# Side chain changes in a minibinder against a bacterial cold shock domain protein

The target is a bacterial CSD domain-containing protein, or possibly one domain of it: MASGTVKWFNAEKGFGFISHQGNPDLFAHFSAIKSTGFKKLNEGDEVDFDVQQGQNGKGPQATNIVVTKAAPEGSYNSRPQRSNSW

The starting design is a 92-residue, three-helix minibinder: SEAEVESLIRMARYLASYLRNMIDGNPAYSRYARDLDRYIRTVERLAREFRRLGERAPERIYRRLDRLLDRMLALYGALDRIWDAQQAAANQ

Backbone model:
């Protein structure tokens, strides 16, 4: 089990990359995320994962990805959202 | 918005670097090198245009980067299918 930080993740397209200190960035597909809810990552999330080291043109990938510490959200480039009082 | 365009540029550059490493690692991918080179040139052209225009940058830069990212993901899929076929043959 390795640890790293999500560099970026595009939820619409279902993929992103994870920073793994001292190693090449790892490709992260949404299907590799271990989650009971939405399978997405956010830039800056801290994650644990397994490394699949590829060969013959298969790039390194993260598998069994678990978010261990979520990045702060809700203030990335806009004011706080209005509350959805139902 | 400017932040969304910057994010797409970063994404495209990261994916391009990853695809470059894939192509360099398998001779069966060599035919895709020209496509990747063209995509990289397009990313950098759009990035320069964005930097020059700043806040006046038109929405079309975002749309072109978004479509380019889709094309690069399709390239990834093509490479992945070739790799899978190679593994299937090796397991026969």
């Amino acid at each position: 089990m390795a640890s790293g930080t999500v560099k970026w993740f595009n939820a619409e397209k279902g993929f992103g990359f994870i920073s793994h200190q001292g190693n090449p960035d790892l490709f992260a597909h949404f299907s590799a995320i271990k989650s009971t809810g939405f399978k997405k990552l956010n830039e800056g999330d801290e994650v644990d994962f397994d490394v699949q080291q590829g060969q013959n043109g298969k790039g390194p990938q993260a598998t069994n990805i678990v978010v261990t510490k979520a990045a702060p959200e809700g203030s990335y480039n806009s004011r706080p959202q209005r509350s959805n009082s139902w | 918005s400017e932040a969304e365009v910057e994010s797409l540029i970063r994404m495209a550059r990261y994916l391009a670097s990853y695809l470059r490493n894939m192509i360099d690692g398998n001779p069966a991918y060599s035919r895709y090198a020209r496509d990747l080179d063209r995509y990289i040139r397009t990313v950098e052209r759009l990035a320069r245009e964005f930097r020059r225009l700043g806040e006046r940058a038109p929405e079309r830069i975002y749309r072109r980067l978004d479509r380019l990212l889709d094309r690069m993901l399709a390239l990834y899929g093509a490479l992945d299918r070739i790799w899978d076929a190679q593994q299937a043959a090796a397991n026969q």

The site centers on the target's strands, which expose the aromatics W8, F15, F17 and F27 alongside K7 and N10. Target loops add E12 and K13 and a stretch from Q55 to P60. The binder faces this surface mainly with helices 1 and 3.

All structures and outcomes here are computed predictions, and none has been checked in the lab. Each candidate mutates the baseline, meaning the best binder so far, and is compared with it.

## 1. M to Q at position 11

Predicted affinity is higher with M to Q at position 11. The methionine, on helix 1, lies against target W8 and N10. Glutamine keeps both contacts and adds a hydrogen bond to N10, so the gain probably comes from putting an amide on a similarly long, flexible side chain. This candidate becomes the baseline.

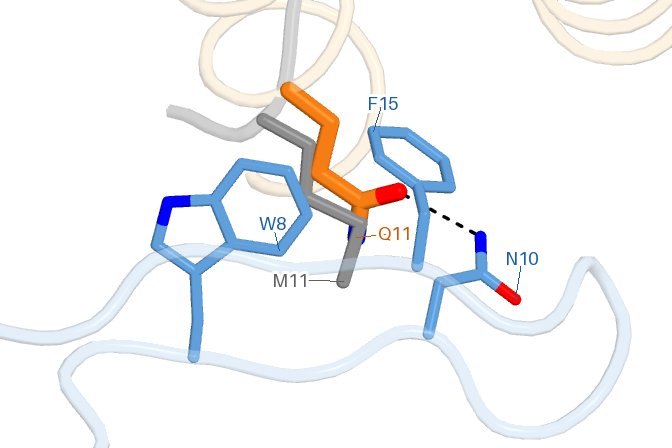
M to Q at position 11 near target W8, N10 and F15, with the old side chain gray, the new one orange and target residues blue. Only one of the repeated predictions is pictured each time, with dashes for its possible hydrogen bonds; only those that persist from model to model count as bonds in the text.

## 2. M to N at position 22, W to Q at position 83

Combining M to N at position 22 with W to Q at position 83 leaves predicted affinity about the same. On helix 1, M22 only grazes target G57 and G59, whereas asparagine rests against K58. On helix 3, glutamine keeps the tryptophan's contact with target N56 but loses K58 and a hydrogen bond to the Q55 backbone. Binder Y76 and D80 now touch K58, perhaps compensating. Neither mutation is kept.

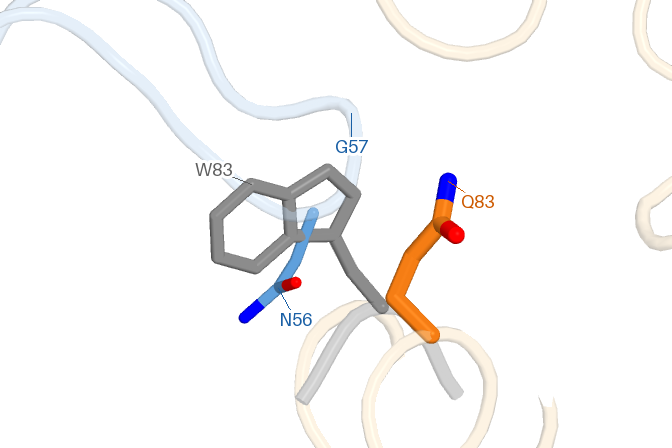
W to Q at position 83 near target N56 and G57, with the old binder overlaid on the new pose.

## 3. D to T at position 70

D to T at position 70 ranks level with the baseline, so aspartate stays. Its salt bridge from helix 3 to target K13 becomes a hydrogen bond, suggesting that a neutral polar partner is enough here. Binder E4, E59 and Y62 also pick up target W86, with no evident benefit.

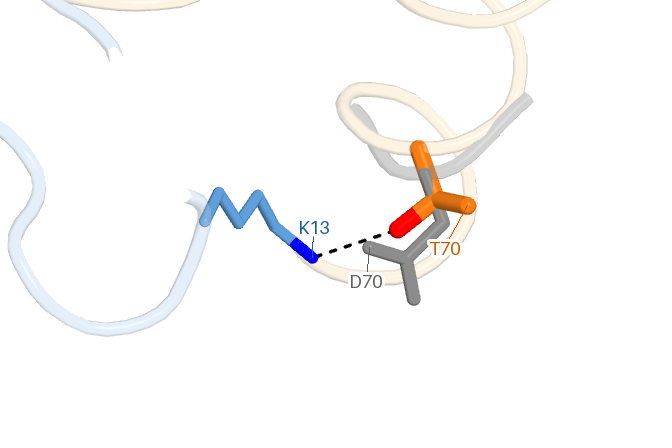
D to T at position 70 beside target K13.

## 4. Y to F at position 29, L to P at position 69

With Y to F at position 29 and L to P at position 69, the binder is predicted to bind far more weakly. In the baseline, Y29 on helix 2 touches target G57, and L69 on helix 3 touches target K13. The candidate cannot be placed reliably, so its contacts are unknown. Proline is the likelier culprit, since it lacks the backbone NH a helix needs, but the pair does not isolate it.

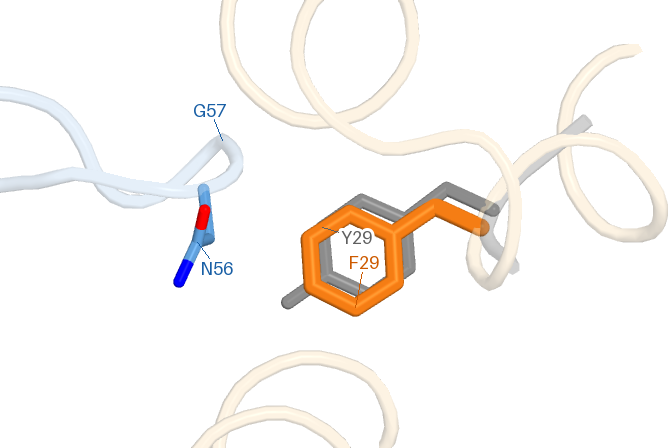
Y to F at position 29 near target N56 and G57.

## 5. A to L at position 3, Q to L at position 11

A to L at position 3 plus Q to L at position 11 ranks far worse, with no trustworthy bound arrangement. Binder A3 has no consistent target contact, while Q11 sits against target W8 and hydrogen bonds to N10. A leucine side chain cannot make that bond, which points toward position 11, although position 3 may contribute.

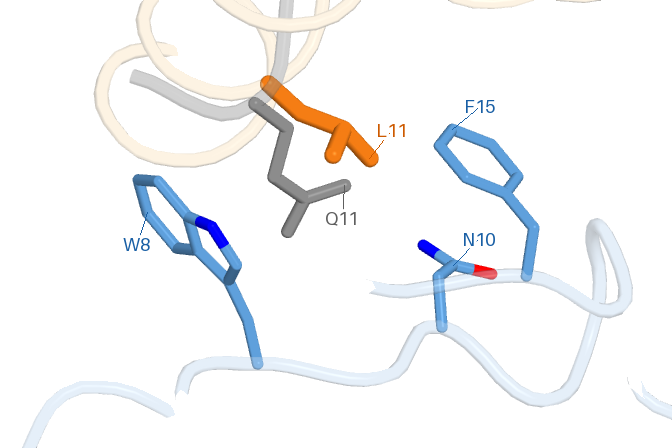
Q to L at position 11 near target W8, N10 and F15.

## 6. E to Y at position 59

E to Y at position 59 makes no real difference to predicted affinity and is dropped. Neither side chain holds a lasting target contact from this spot on helix 3, which may be why trading a charge for a ring matters so little. A new contact between binder L73 and target F27 brings no visible advantage.

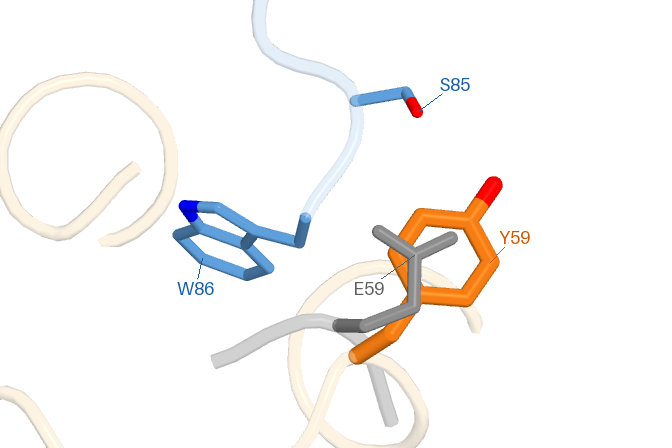
E to Y at position 59 with target S85 and W86, the old binder overlaid on the new pose.

## 7. Y to D at position 76

Predicted affinity is lower after Y to D at position 76. The tyrosine, on helix 3, leans on target F27, and aspartate trades that for a salt bridge to target K58. Binder Y18 also loses its hydrogen bond to the target's G59 backbone and its packing against P60. The new charge pair apparently cannot repay the lost nonpolar contact and the disturbance along the loop.

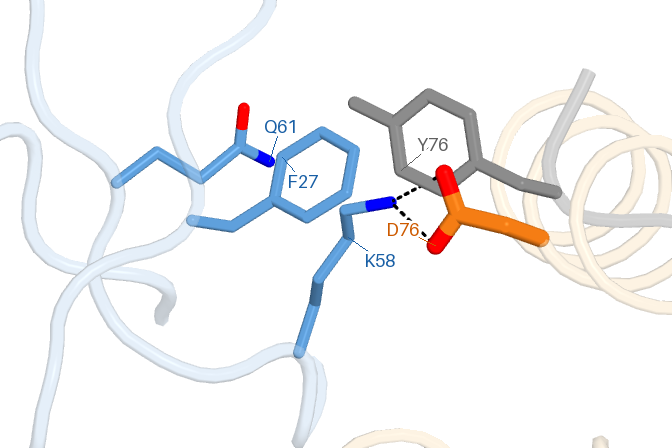
Y to D at position 76 among target F27, K58 and Q61.

## 8. N to T at position 26

The candidate with N to T at position 26 ranks about the same, and the baseline stands. In the binder loop after helix 1, asparagine touches target N56 and bonds to its backbone, while threonine touches G57 instead. Binder G25 and W83 lose their hydrogen bonds to this target loop, and Y29 gains one. The loop seems to accept more than one arrangement.

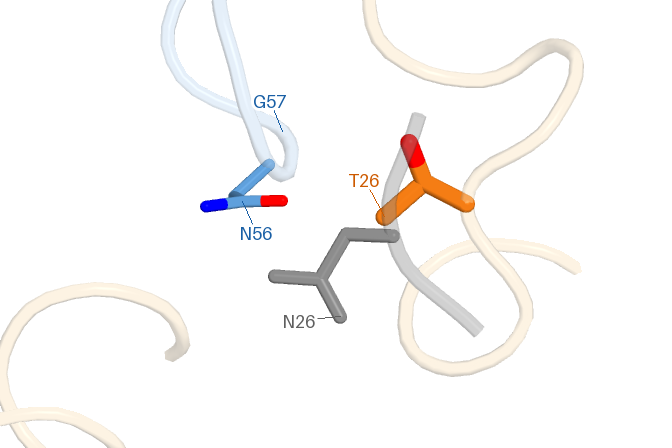
N to T at position 26 beside target N56 and G57.

## 9. L to K at position 15

L to K at position 15 is predicted to bind much more weakly. Leucine projects from helix 1 onto target F15, within the aromatic patch. The lysine variant gives no dependable complex to inspect, but a likely explanation is the cost of stripping water from a charged group to bury it against nonpolar rings.

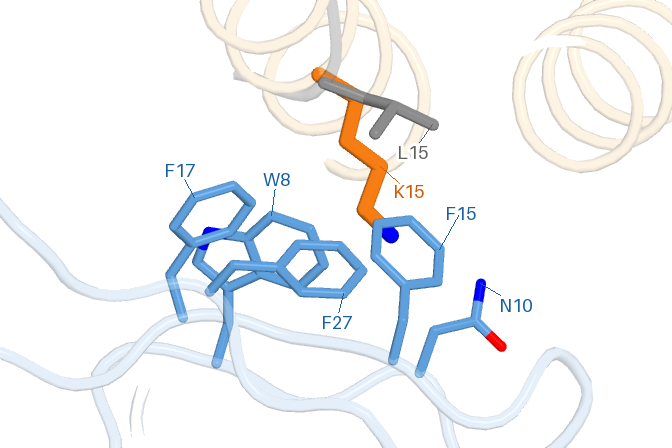
L to K at position 15 near target W8, F15, F17 and F27, with the variant overlaid on the earlier pose.

## 10. Q to I at position 11

Q to I at position 11 ranks worse. Isoleucine still reaches target W8 but loses both the packing and the hydrogen bond with N10. Nearby, binder Y14 comes off target W8, and binder Y18 comes off target F17. A short, branched, nonpolar side chain appears to lack the reach and polarity that suit glutamine to this spot.

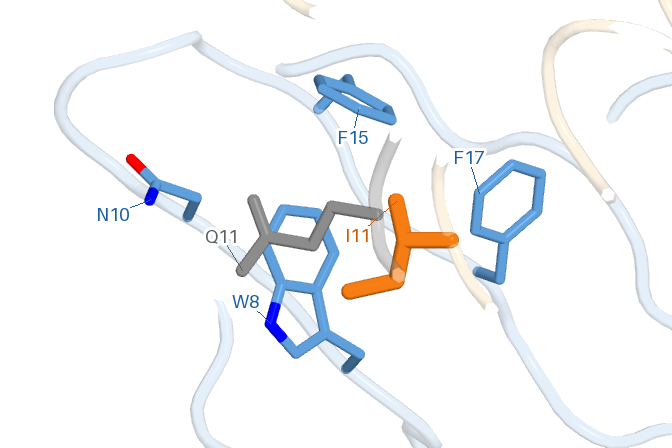
Q to I at position 11 near target W8, N10, F15 and F17.

## 11. D to N at position 66

Predicted affinity holds steady with D to N at position 66, which is not kept. This helix 3 aspartate forms a salt bridge with target K13 but also sits near the like charge of target E12. Asparagine removes the repulsion and holds K13 through hydrogen bonds, so gain and loss may roughly cancel.

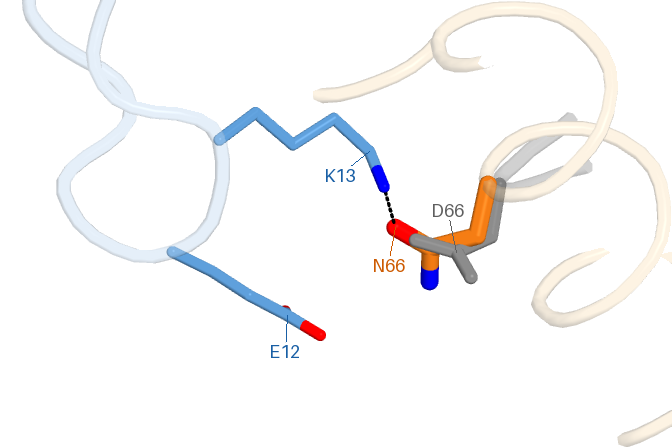
D to N at position 66 beside target E12 and K13.

## 12. E to R at position 4, L to K at position 73

E to R at position 4 together with L to K at position 73 ranks on a par with the baseline, which stays. Position 4 has no regular target partner either way. On helix 3, L73 touches target K13 and F15, and lysine keeps F15 while bonding to the K13 backbone. Its carbon chain plausibly stands in for leucine, helped by binder L69 now reaching F15 too.

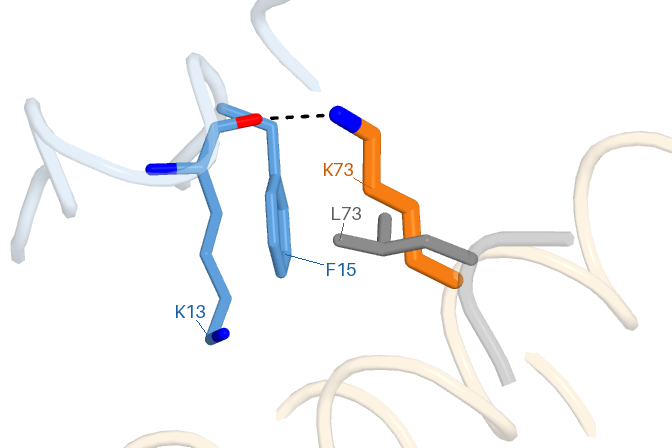
L to K at position 73 beside target K13 and F15.

## 13. R to D at position 67

R to D at position 67 leaves the ranking essentially unchanged and is set aside. Although its helix 3 neighbor D66 engages the target, neither residue at 67 does so consistently, which probably explains why a full charge reversal is tolerated.

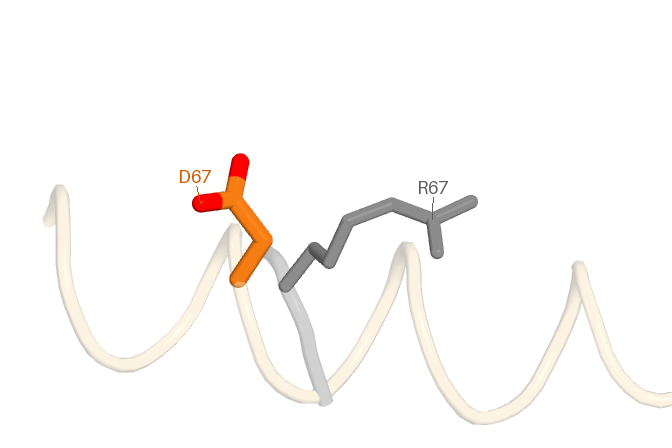
R to D at position 67, with no target residue close enough to draw.

## 14. Q to I at position 11, G to F at position 25

Pairing Q to I at position 11 with G to F at position 25 gives far lower predicted affinity, and the binder's placement becomes uncertain. The isoleucine alone costs less in candidate 10, so phenylalanine seems to add harm. In the baseline, G25 ends helix 1 with a backbone-to-backbone hydrogen bond to target G57, and such a close approach may leave little room for a ring.

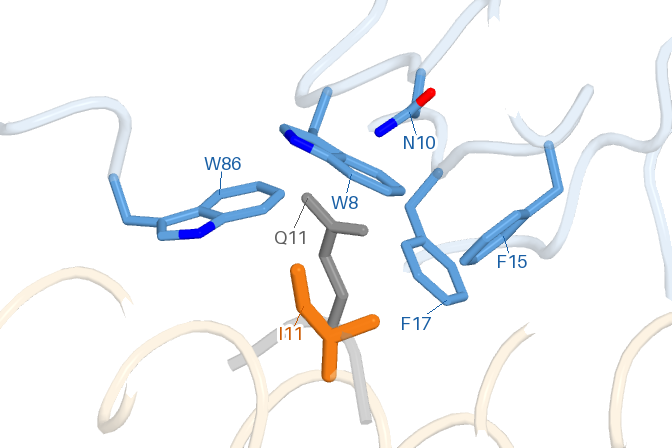
Q to I at position 11 with target W8, N10, F15, F17 and W86.

## 15. Y to H at position 29, Q to S at position 87

With Y to H at position 29 and Q to S at position 87, the binder is predicted to bind about as tightly as before. Histidine preserves the tyrosine's contact with target G57, as one flat ring might for another. Binder Q87 only brushes target N56, so serine has little to lose. Neither change carries forward.

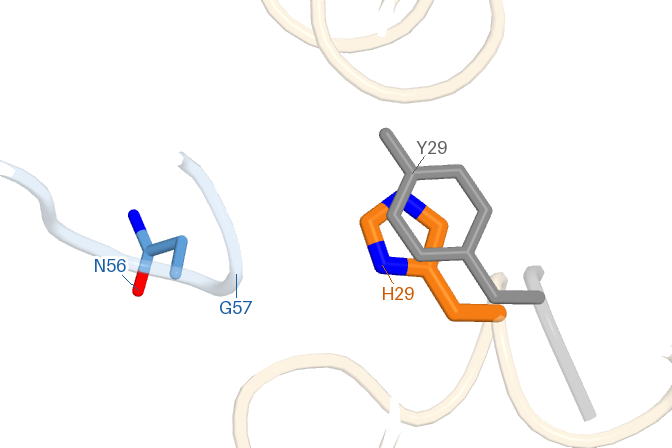
Y to H at position 29 near target N56 and G57.

## 16. Q to Y at position 11, D to Y at position 70

Q to Y at position 11 with D to Y at position 70 ranks far worse and yields no reliable docked structure. The bulky rings replace Q11's hydrogen-bonding amide at target N10 and D70's charge at target K13. Position 11 has been the more sensitive, but tolerance of threonine at 70 says little about tyrosine, so either could be responsible.

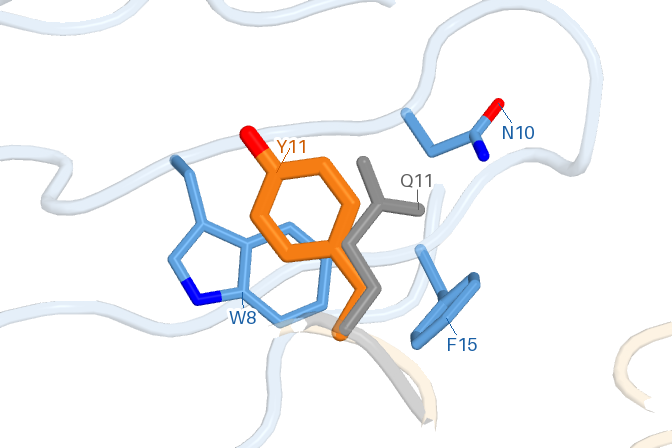
Q to Y at position 11 near target W8, N10 and F15, with the variant overlaid on the earlier pose.

## 17. E to K at position 44, Y to L at position 76

E to K at position 44 with Y to L at position 76 ranks better, and both join Q11 in the baseline. Position 44, on helix 2, has no stable target contact before or after. Leucine at 76 lies against target F27 just as tyrosine does. The contacts do not explain the gain, and neither mutation can be credited alone.

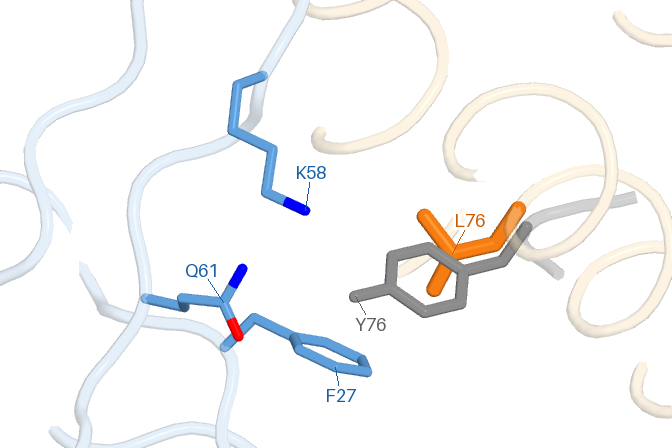
Y to L at position 76 among target F27, K58 and Q61.

## 18. L to I at position 15, Y to T at position 29

Predicted affinity is much lower with L to I at position 15 and Y to T at position 29. Isoleucine still meets target F15, but threonine loses the tyrosine's contact with target G57. A new salt bridge from binder D84 to target K58 does not rescue the candidate. Both new residues are beta-branched, which helices tend to disfavor, so shape at either position could matter alongside the lost contact.

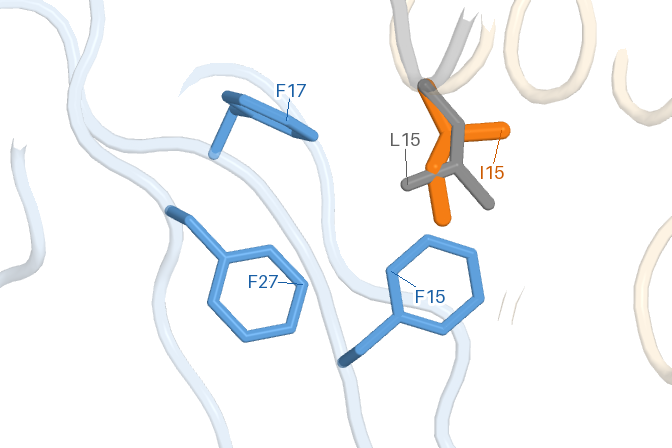
L to I at position 15 near target F15, F17 and F27.

## 19. Y to D at position 14

Y to D at position 14 is predicted to bind more tightly and is kept. The helix 1 tyrosine hydrogen bonds to target K7 and lies against K7, W8 and F17. Aspartate forms a salt bridge with K7 and a hydrogen bond with W8 while still touching both rings. Binder R10 also gains packing against target W8 and a salt bridge to target E43. Together these seem to outweigh the like charge of target D25 nearby.

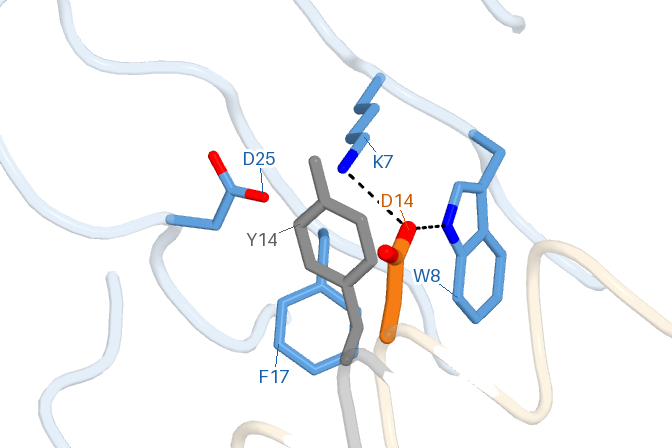
Y to D at position 14 among target K7, W8, F17 and D25.

## The best design and what the target wants

Candidate 19 is the best overall and ranks far better than the start: SEAEVESLIRQARDLASYLRNMIDGNPAYSRYARDLDRYIRTVKRLAREFRRLGERAPERIYRRLDRLLDRMLALLGALDRIWDAQQAAANQ

It carries M to Q at position 11, Y to D at position 14, E to K at position 44 and Y to L at position 76, and its interface is predicted with confidence.

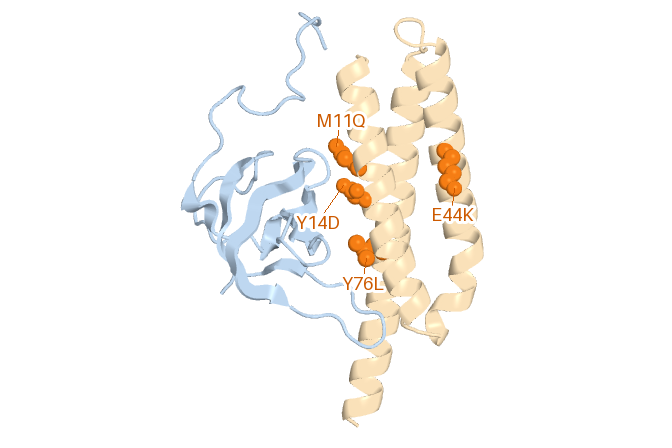
The whole final complex, with the target pale blue, the binder pale orange and side chains that differ from the start as orange spheres.

The predictions favor nonpolar cover for the target's phenylalanines, with binder L15 on F15, L76 on F27, and Y18, never varied here, across F17 and F27. Beside that patch they favor matched polar partners: glutamine at 11 for target N10 and aspartate at 14 for target K7 and W8. Against target G57, glycine at 25 and a ring at 29 look preferable, although that evidence comes from paired mutations.

Binder positions 66, 70 and 73, around target K13, accept substitutes that hydrogen bond to it, and 22, 26 and 83 also allow some change. The predictions argue against isoleucine at 11, lysine at 15 and aspartate at 76. With less certainty about individual blame, they also disfavor leucine or tyrosine at 11, bulk at 25, proline within helix 3, and beta-branched residues at 15 and 29 together.